# Shaping a minibinder for an SprT-like protein

The target is an SprT-like domain-containing protein from Pseudomonadota, possibly a single domain of it. Its binding site combines helical surfaces with loops, including the chain's C-terminal end.

Target sequence: MLTIRGGKQYEKRIAQITIDWAISNLSLGDKKFTLRLLIQALEDCYGECLPDKRRWLSDIPYSFVIKINAGMTIRDFVSTLIHEMIHVRQYIEDTWTHDGERECEELEMFLTDKLWQSGLI

Starting minibinder, 83 residues: QVLSTARRMYRIVAQAYPDNVPQAAELGAKYMAKLARRMAKATSPRAKQRVIDSVYDQYPEKADRRFGPNAGGGDDDDDDDDD

Computed backbone of the complex, before any changes:
């Protein structure tokens, strides 16, 4: 389940497209998780991904909060969101290595270009 | 190139502001004309790409100002195309 709060209506639409695409392209479609996206002003970063600290009554094993800084270009917004979705995969698959950010930086650019070439954005 | 950019942005804006589709189309036509004028002045591939990226960022923002929940009422048409 995905919820999106904050941001402009076009930003929410772009985020929905980007996250749905990333779930498919990161092979997360068969994983059970919840994701809460918060589009808001952030002072020191473009975005972040954290496990959701709230307790849930559901049997879903993973919950995440992604915060994305408002006011970026559409390209940077999409690229940052893909970056945070790679962290979601790393957490679910327990593949976090010494340089989890290096994987994100390399895949982020490739996946962002792939999304742009798809014509969905 | 100009046409494909306009199609993608119009689709996103129409989906985001479904109550204002005719107005979004009218606004989109203005931004298409802006894109075409600026592309004609751009002399290098990098300059052309900057024009595309700039219009790609500007159109949805203007649509939100006009059709979003905090729309200010009147048409705030920032015409900076006198170049």
């Amino acid at each position: 389940m995905l919820t999106i709060r904050g941001g402009k209506q076009y930003e929410k639409r772009i985020a929905q497209i980007t996250i749905d695409w990333a779930i498919s392209n990161l092979s997360l479609g068969d994983k059970k998780f919840t994701l809460r996206l918060l589009i808001q002003a952030l002072e020191d970063c473009y975005g972040e991904c954290l496990p959701d600290k709230r307790r849930w009554l559901s049997d879903i094993p993973y919950s995440f909060v992604i915060k994305i800084n408002a006011g970026m270009t559409i390209r940077d917004f999409v690229s940052t969101l893909i970056h945070e979705m790679i962290h979601v995969r790393q957490y679910i698959e327990d593949t976090w290595t010494h340089d989890g950010e290096r994987e994100c930086e390399e895949l982020e650019m490739f996946l962002t270009d792939k999304l742009w070439q798809s014509g969905l954005i | 190139q100009v046409l494909s950019t306009a199609r993608r942005m119009y689709r996103i804006v129409a989906q985001a502001y479904p109550d204002n589709v005719p107005q979004a189309a009218e606004l989109g036509a203005k931004y298409m004309a802006k894109l075409a004028r600026r592309m004609a002045k751009a002399t290098s591939p990098r300059a052309k790409q900057r024009v595309i990226d700039s219009v790609y960022d500007q159109y949805p923002e203007k649509a939100d100002r006009r059709f979003g929940p905090n729309a200010g009422g009147g048409d705030d048409d920032d015409d900076d195309d006198d170049d």

All structures here are predicted, and the verdicts on binding come from scoring them, not from experiment. Substitutions always refer to the binder, and each mutant is made from and compared with the working design, the best so far.

## Helix 1 and the adjoining loop

Problem: What does R8F+A16P do in helix 1?

Solution: It is far inferior by the score, with no reliable pose. In the working design, R8 lies against target G119 and I121, hydrogen-bonding to the latter's backbone, while A16 touches target Q9 and Y10. Phenylalanine cannot make that bond and proline may distort the helix, so either could be responsible.

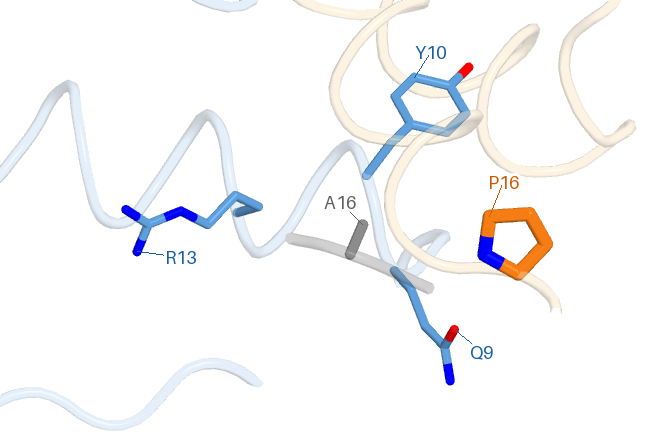
A16P overlaid on the earlier pose near target Q9, Y10 and R13, with the old side chain gray, the new orange and the target blue. These views use one predicted model apiece and draw its polar contacts as dashes; the text follows the consensus of the predictions, so the two can differ.

Problem: How does R11Y+Y17F, in helix 1 and the next loop, fare?

Solution: Predicted binding diminishes sharply, and placement becomes uncertain. Binder R11 normally bonds to the backbone of target G119, and binder Y17 to that of target Y10. Losing arginine's reach or tyrosine's hydroxyl could break these links.

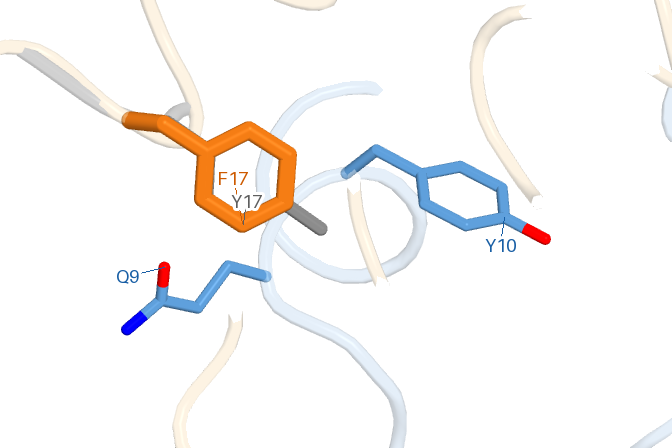
Y17F overlaid on the earlier pose beside target Q9 and Y10.

## Across the binding face

Problem: What follows from Q15M+D64I, in helices 1 and 3?

Solution: The mutant scores as far inferior and has no dependable pose. Methionine cannot reproduce the hydrogen bond from binder Q15 to target R13. Isoleucine removes a negative charge beside target K8, which may also matter.

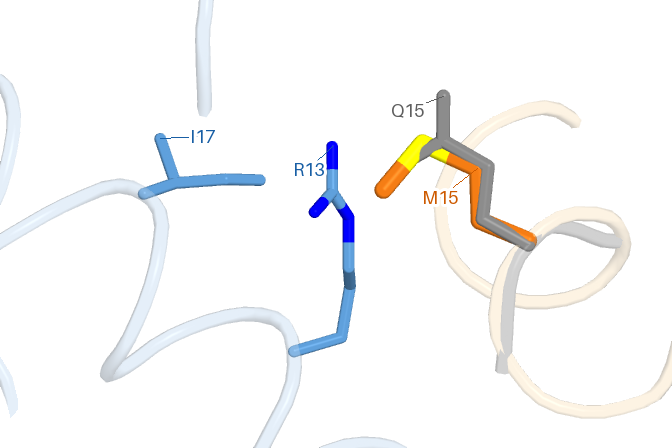
Q15M overlaid on the earlier pose near target R13 and I17.

Problem: How does R8Q+P60Y compare?

Solution: It is about level by the score, so the working design stays. Binder Q8 hydrogen-bonds to the backbone of target G119 and L120. In helix 3, Y60 keeps proline's contact with target Y10 and adds I14 and I74, while binder D53 gains a salt bridge to target R75. However, binder R11 loses its backbone bond and Y56 loses touch with target I74, perhaps cancelling the gains.

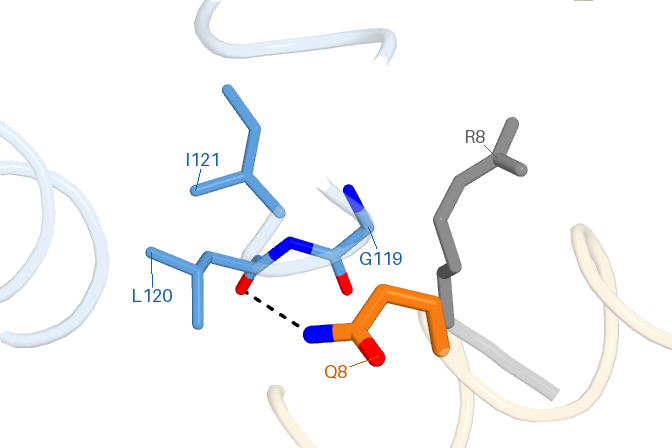
R8Q beside target G119, L120 and I121.

Problem: What is the effect of Y17W+E61L?

Solution: The pair is predicted to diminish binding greatly, leaving the pose unresolved. E61, in binder helix 3, forms a salt bridge with target K8 and a hydrogen bond with target Y10; leucine can make neither. Tryptophan may also fit poorly in the loop.

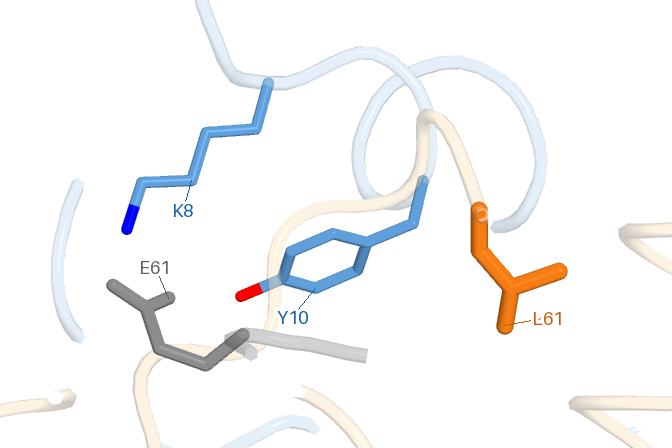
E61L overlaid on the earlier pose near target K8 and Y10.

Problem: What happens with A16T+P69F?

Solution: By the score it is far inferior, and no firm pose emerges. Branched threonine may crowd target Q9 and Y10 where alanine fits. Binder P69 sits in a loop without steady target contact, so contacts cannot explain any part it plays.

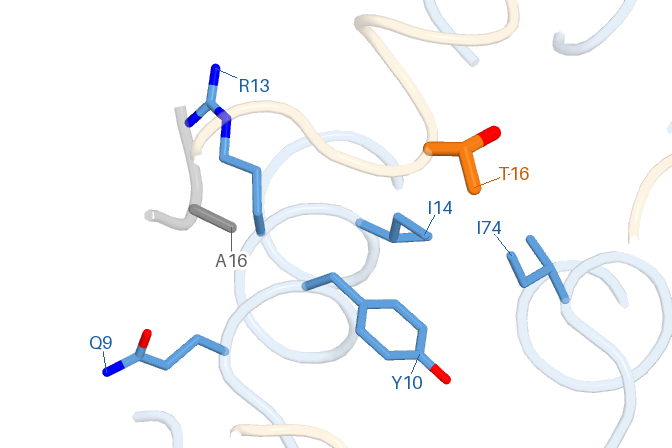
A16T overlaid on the earlier pose among target Q9, Y10, R13, I14 and I74.

Problem: Where does I12Q+P60Q leave the design?

Solution: Predicted binding falls steeply, with no trustworthy placement. I12, in binder helix 1, nestles against target I14 and I121, and binder P60 against target Y10. Two polar amides probably suit this greasy patch poorly.

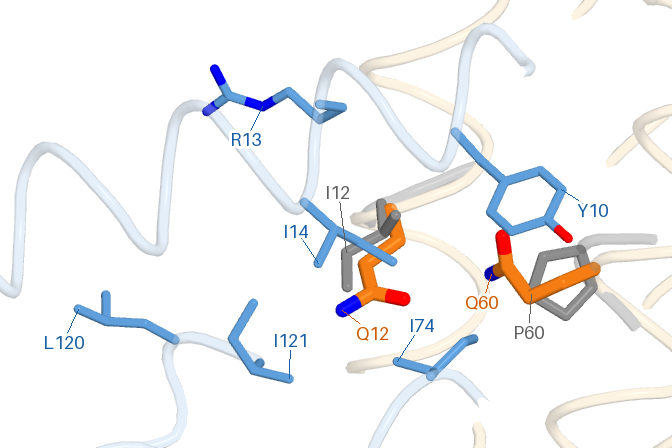
I12Q and P60Q overlaid on the earlier pose among target Y10, R13, I14, I74, L120 and I121.

Problem: What does R8H+E61S change?

Solution: The mutant is inferior by the score, though less drastically than the other losses, and its pose is uncertain. Histidine may be too short to reach the backbone of target I121, and serine gives up the salt bridge to target K8.

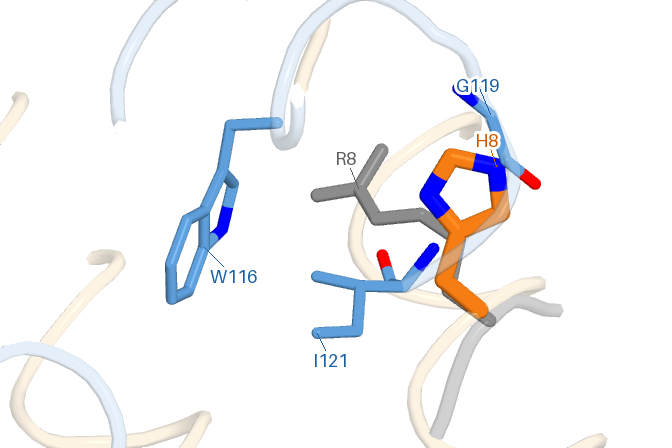
R8H near target W116, G119 and I121.

Problem: How do two aromatics, R8F+E61Y, perform?

Solution: They are predicted to diminish binding severely, and the binder finds no convincing position. The rings supply neither arginine's bond to target I121 nor glutamate's charge beside target K8, which plausibly explains the loss.

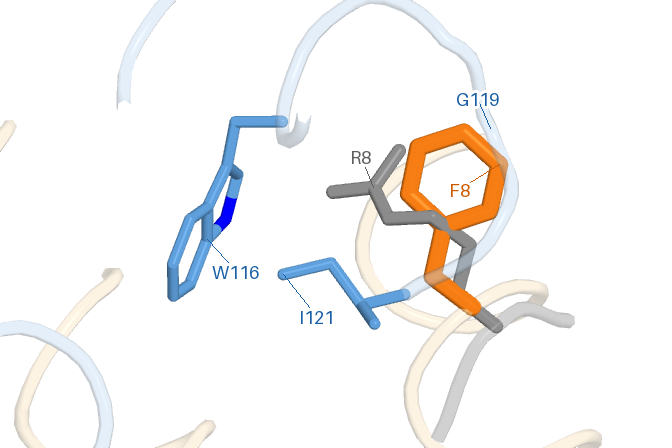
R8F near target W116, G119 and I121.

Problem: What about R8I+P60R?

Solution: This mutant is far inferior by the score and lacks a reliable pose. Isoleucine offers no side-chain hydrogen bond to the target's C-terminal end. Arginine puts a charge against target Y10, where nonpolar packing seems preferable.

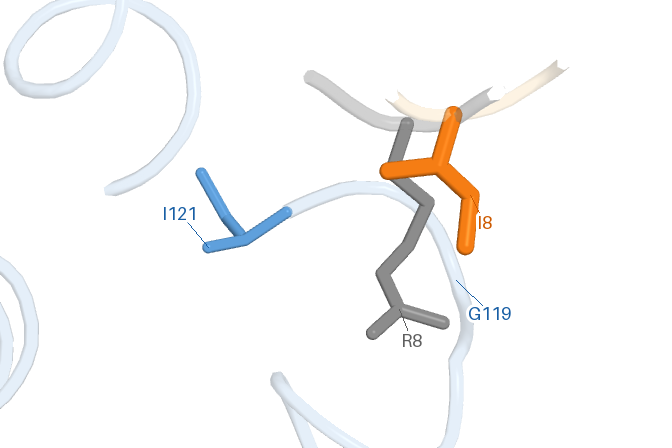
R8I overlaid on the earlier pose beside target G119 and I121.

## Around helix 3

Problem: What results from Y56K+P60T?

Solution: A large drop in binding is predicted, with the pose in doubt. Binder Y56 rests on target I74, W116 and I121, a hydrophobic cluster that charged lysine probably covers badly. Threonine also adds polarity beside target Y10.

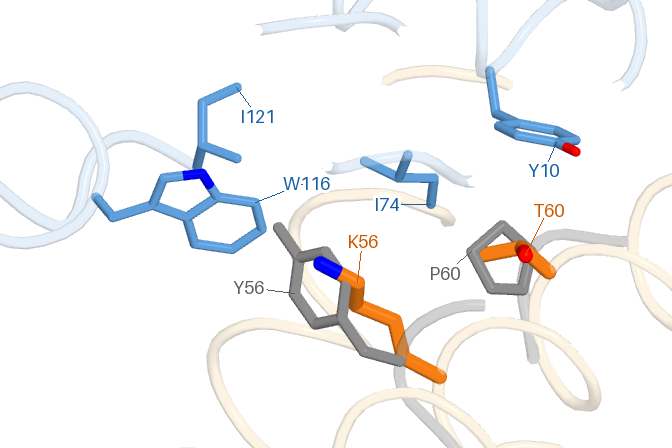
Y56K and P60T overlaid on the earlier pose near target Y10, I74, W116 and I121.

Problem: How does Y56H+D64A turn out?

Solution: The score marks it far inferior, and placement is unreliable. Histidine keeps a ring, but a smaller, more polar one that may underfill the same cluster. Alanine trims away most of the side chain that meets target K8 and Y10.

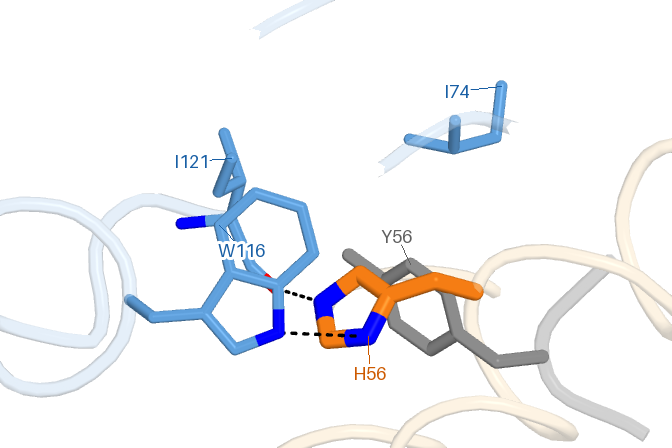
Y56H beside target I74, W116 and I121.

Problem: What does Q49R+P60V bring?

Solution: It is far superior by the score and becomes the working design. Binder V60 touches both target Y10 and I74, whereas proline touches only Y10. Binder D53 gains a salt bridge to target R75, and A16 a backbone hydrogen bond to target Q9. In exchange, binder I12 loses contact with target I121, and Y17 loses its bond to target Y10.

Binder Q49 has no steady contact, and its replacement sits near the like charge of target R75, an unlikely benefit. Compact nonpolar packing at position 60 is therefore the likelier cause, though it is not isolated.

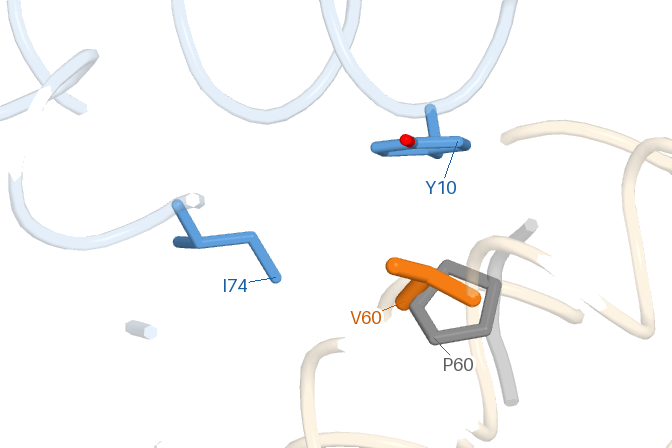
P60V beside target Y10 and I74.

Problem: With those substitutions kept, what does D53G+D57A do?

Solution: It is predicted to diminish binding heavily, and no clear pose remains. Glycine removes the salt bridge to target R75 and may loosen the helix. Binder D57 lies against target T73 and bonds to the backbone of target I74, a bond alanine's side chain cannot make.

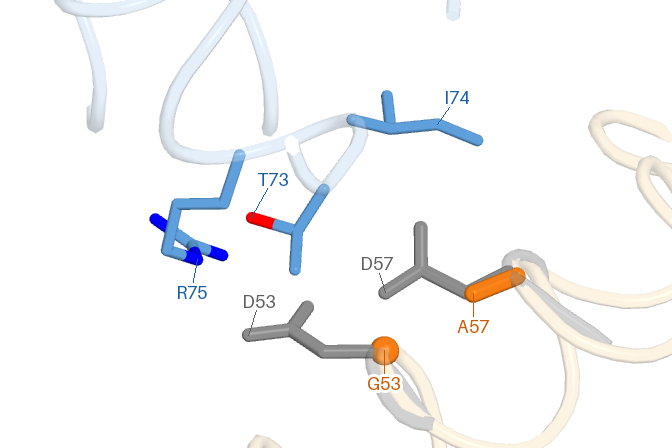
D53G and D57A overlaid on the earlier pose near target T73, I74 and R75.

Problem: How does R11Y+D57E measure up?

Solution: It scores as far inferior, without a settled pose. Binder R11 now bonds to the backbone of both target G119 and L120, which tyrosine is unlikely to match. Glutamate keeps its predecessor's charge but may overshoot target I74. R11Y appears in an earlier loss too, so D57E need not be the cause.

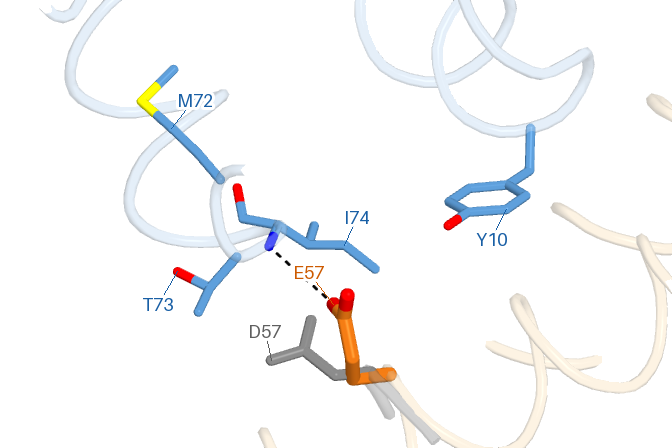
D57E among target Y10, M72, T73 and I74.

Problem: What comes of R49N+V60L?

Solution: The pair is predicted to boost binding and becomes the working design. Binder N49 makes no steady contact, and the like-charge pairing with target R75 disappears. L60 meets target Y10 and I74 as valine does, while binder Y17 regains its bond to the backbone of target Y10. Less repulsion, a fuller fit or leucine's greater comfort in a helix could each contribute.

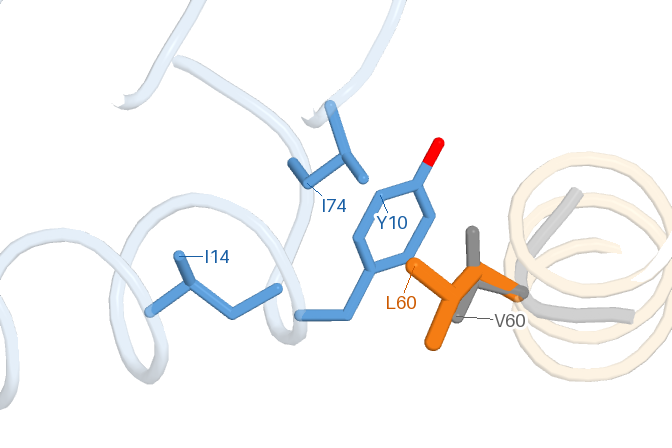
V60L among target Y10, I14 and I74.

## What the target asks of a binder

The best design overall carries Q49N+P60L relative to the start. It is far superior by the score, and its predicted interface is confident.

Final sequence: QVLSTARRMYRIVAQAYPDNVPQAAELGAKYMAKLARRMAKATSPRAKNRVIDSVYDQYLEKADRRFGPNAGGGDDDDDDDDD

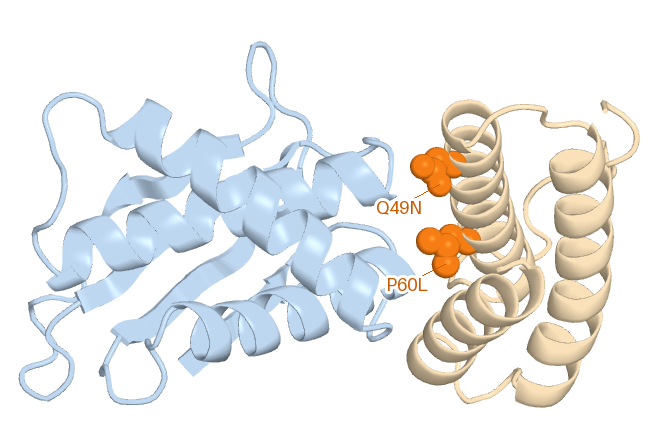
The final complex, with the target pale blue, the binder pale orange and side chains that differ from the start as orange spheres.

Because substitutions come in pairs, preferences at single positions are inferences. The predictions favor a hydrophobic center: an aliphatic residue such as leucine at binder position 60 against target Y10 and I74, a large aromatic at 56 against target I74, W116 and I121, and isoleucine at 12 against target I14.

Around that center, they favor polar partners. Binder R8 and R11 bond to the backbone at the target's C-terminal end, with glutamine apparently tolerable at 8. Binder Q15 meets target R13, while small A16 and the loop's Y17 fit against target Q9 and Y10. Along binder helix 3, acidic D53 pairs with target R75, D57 with the backbone of target I74, and E61 and D64 sit by target K8.

The predictions argue against polar or charged replacements in the hydrophobic center, against trading the surrounding hydrogen bonds and salt bridges for nonpolar bulk, and, more tentatively, against a positive charge at binder position 49 beside target R75.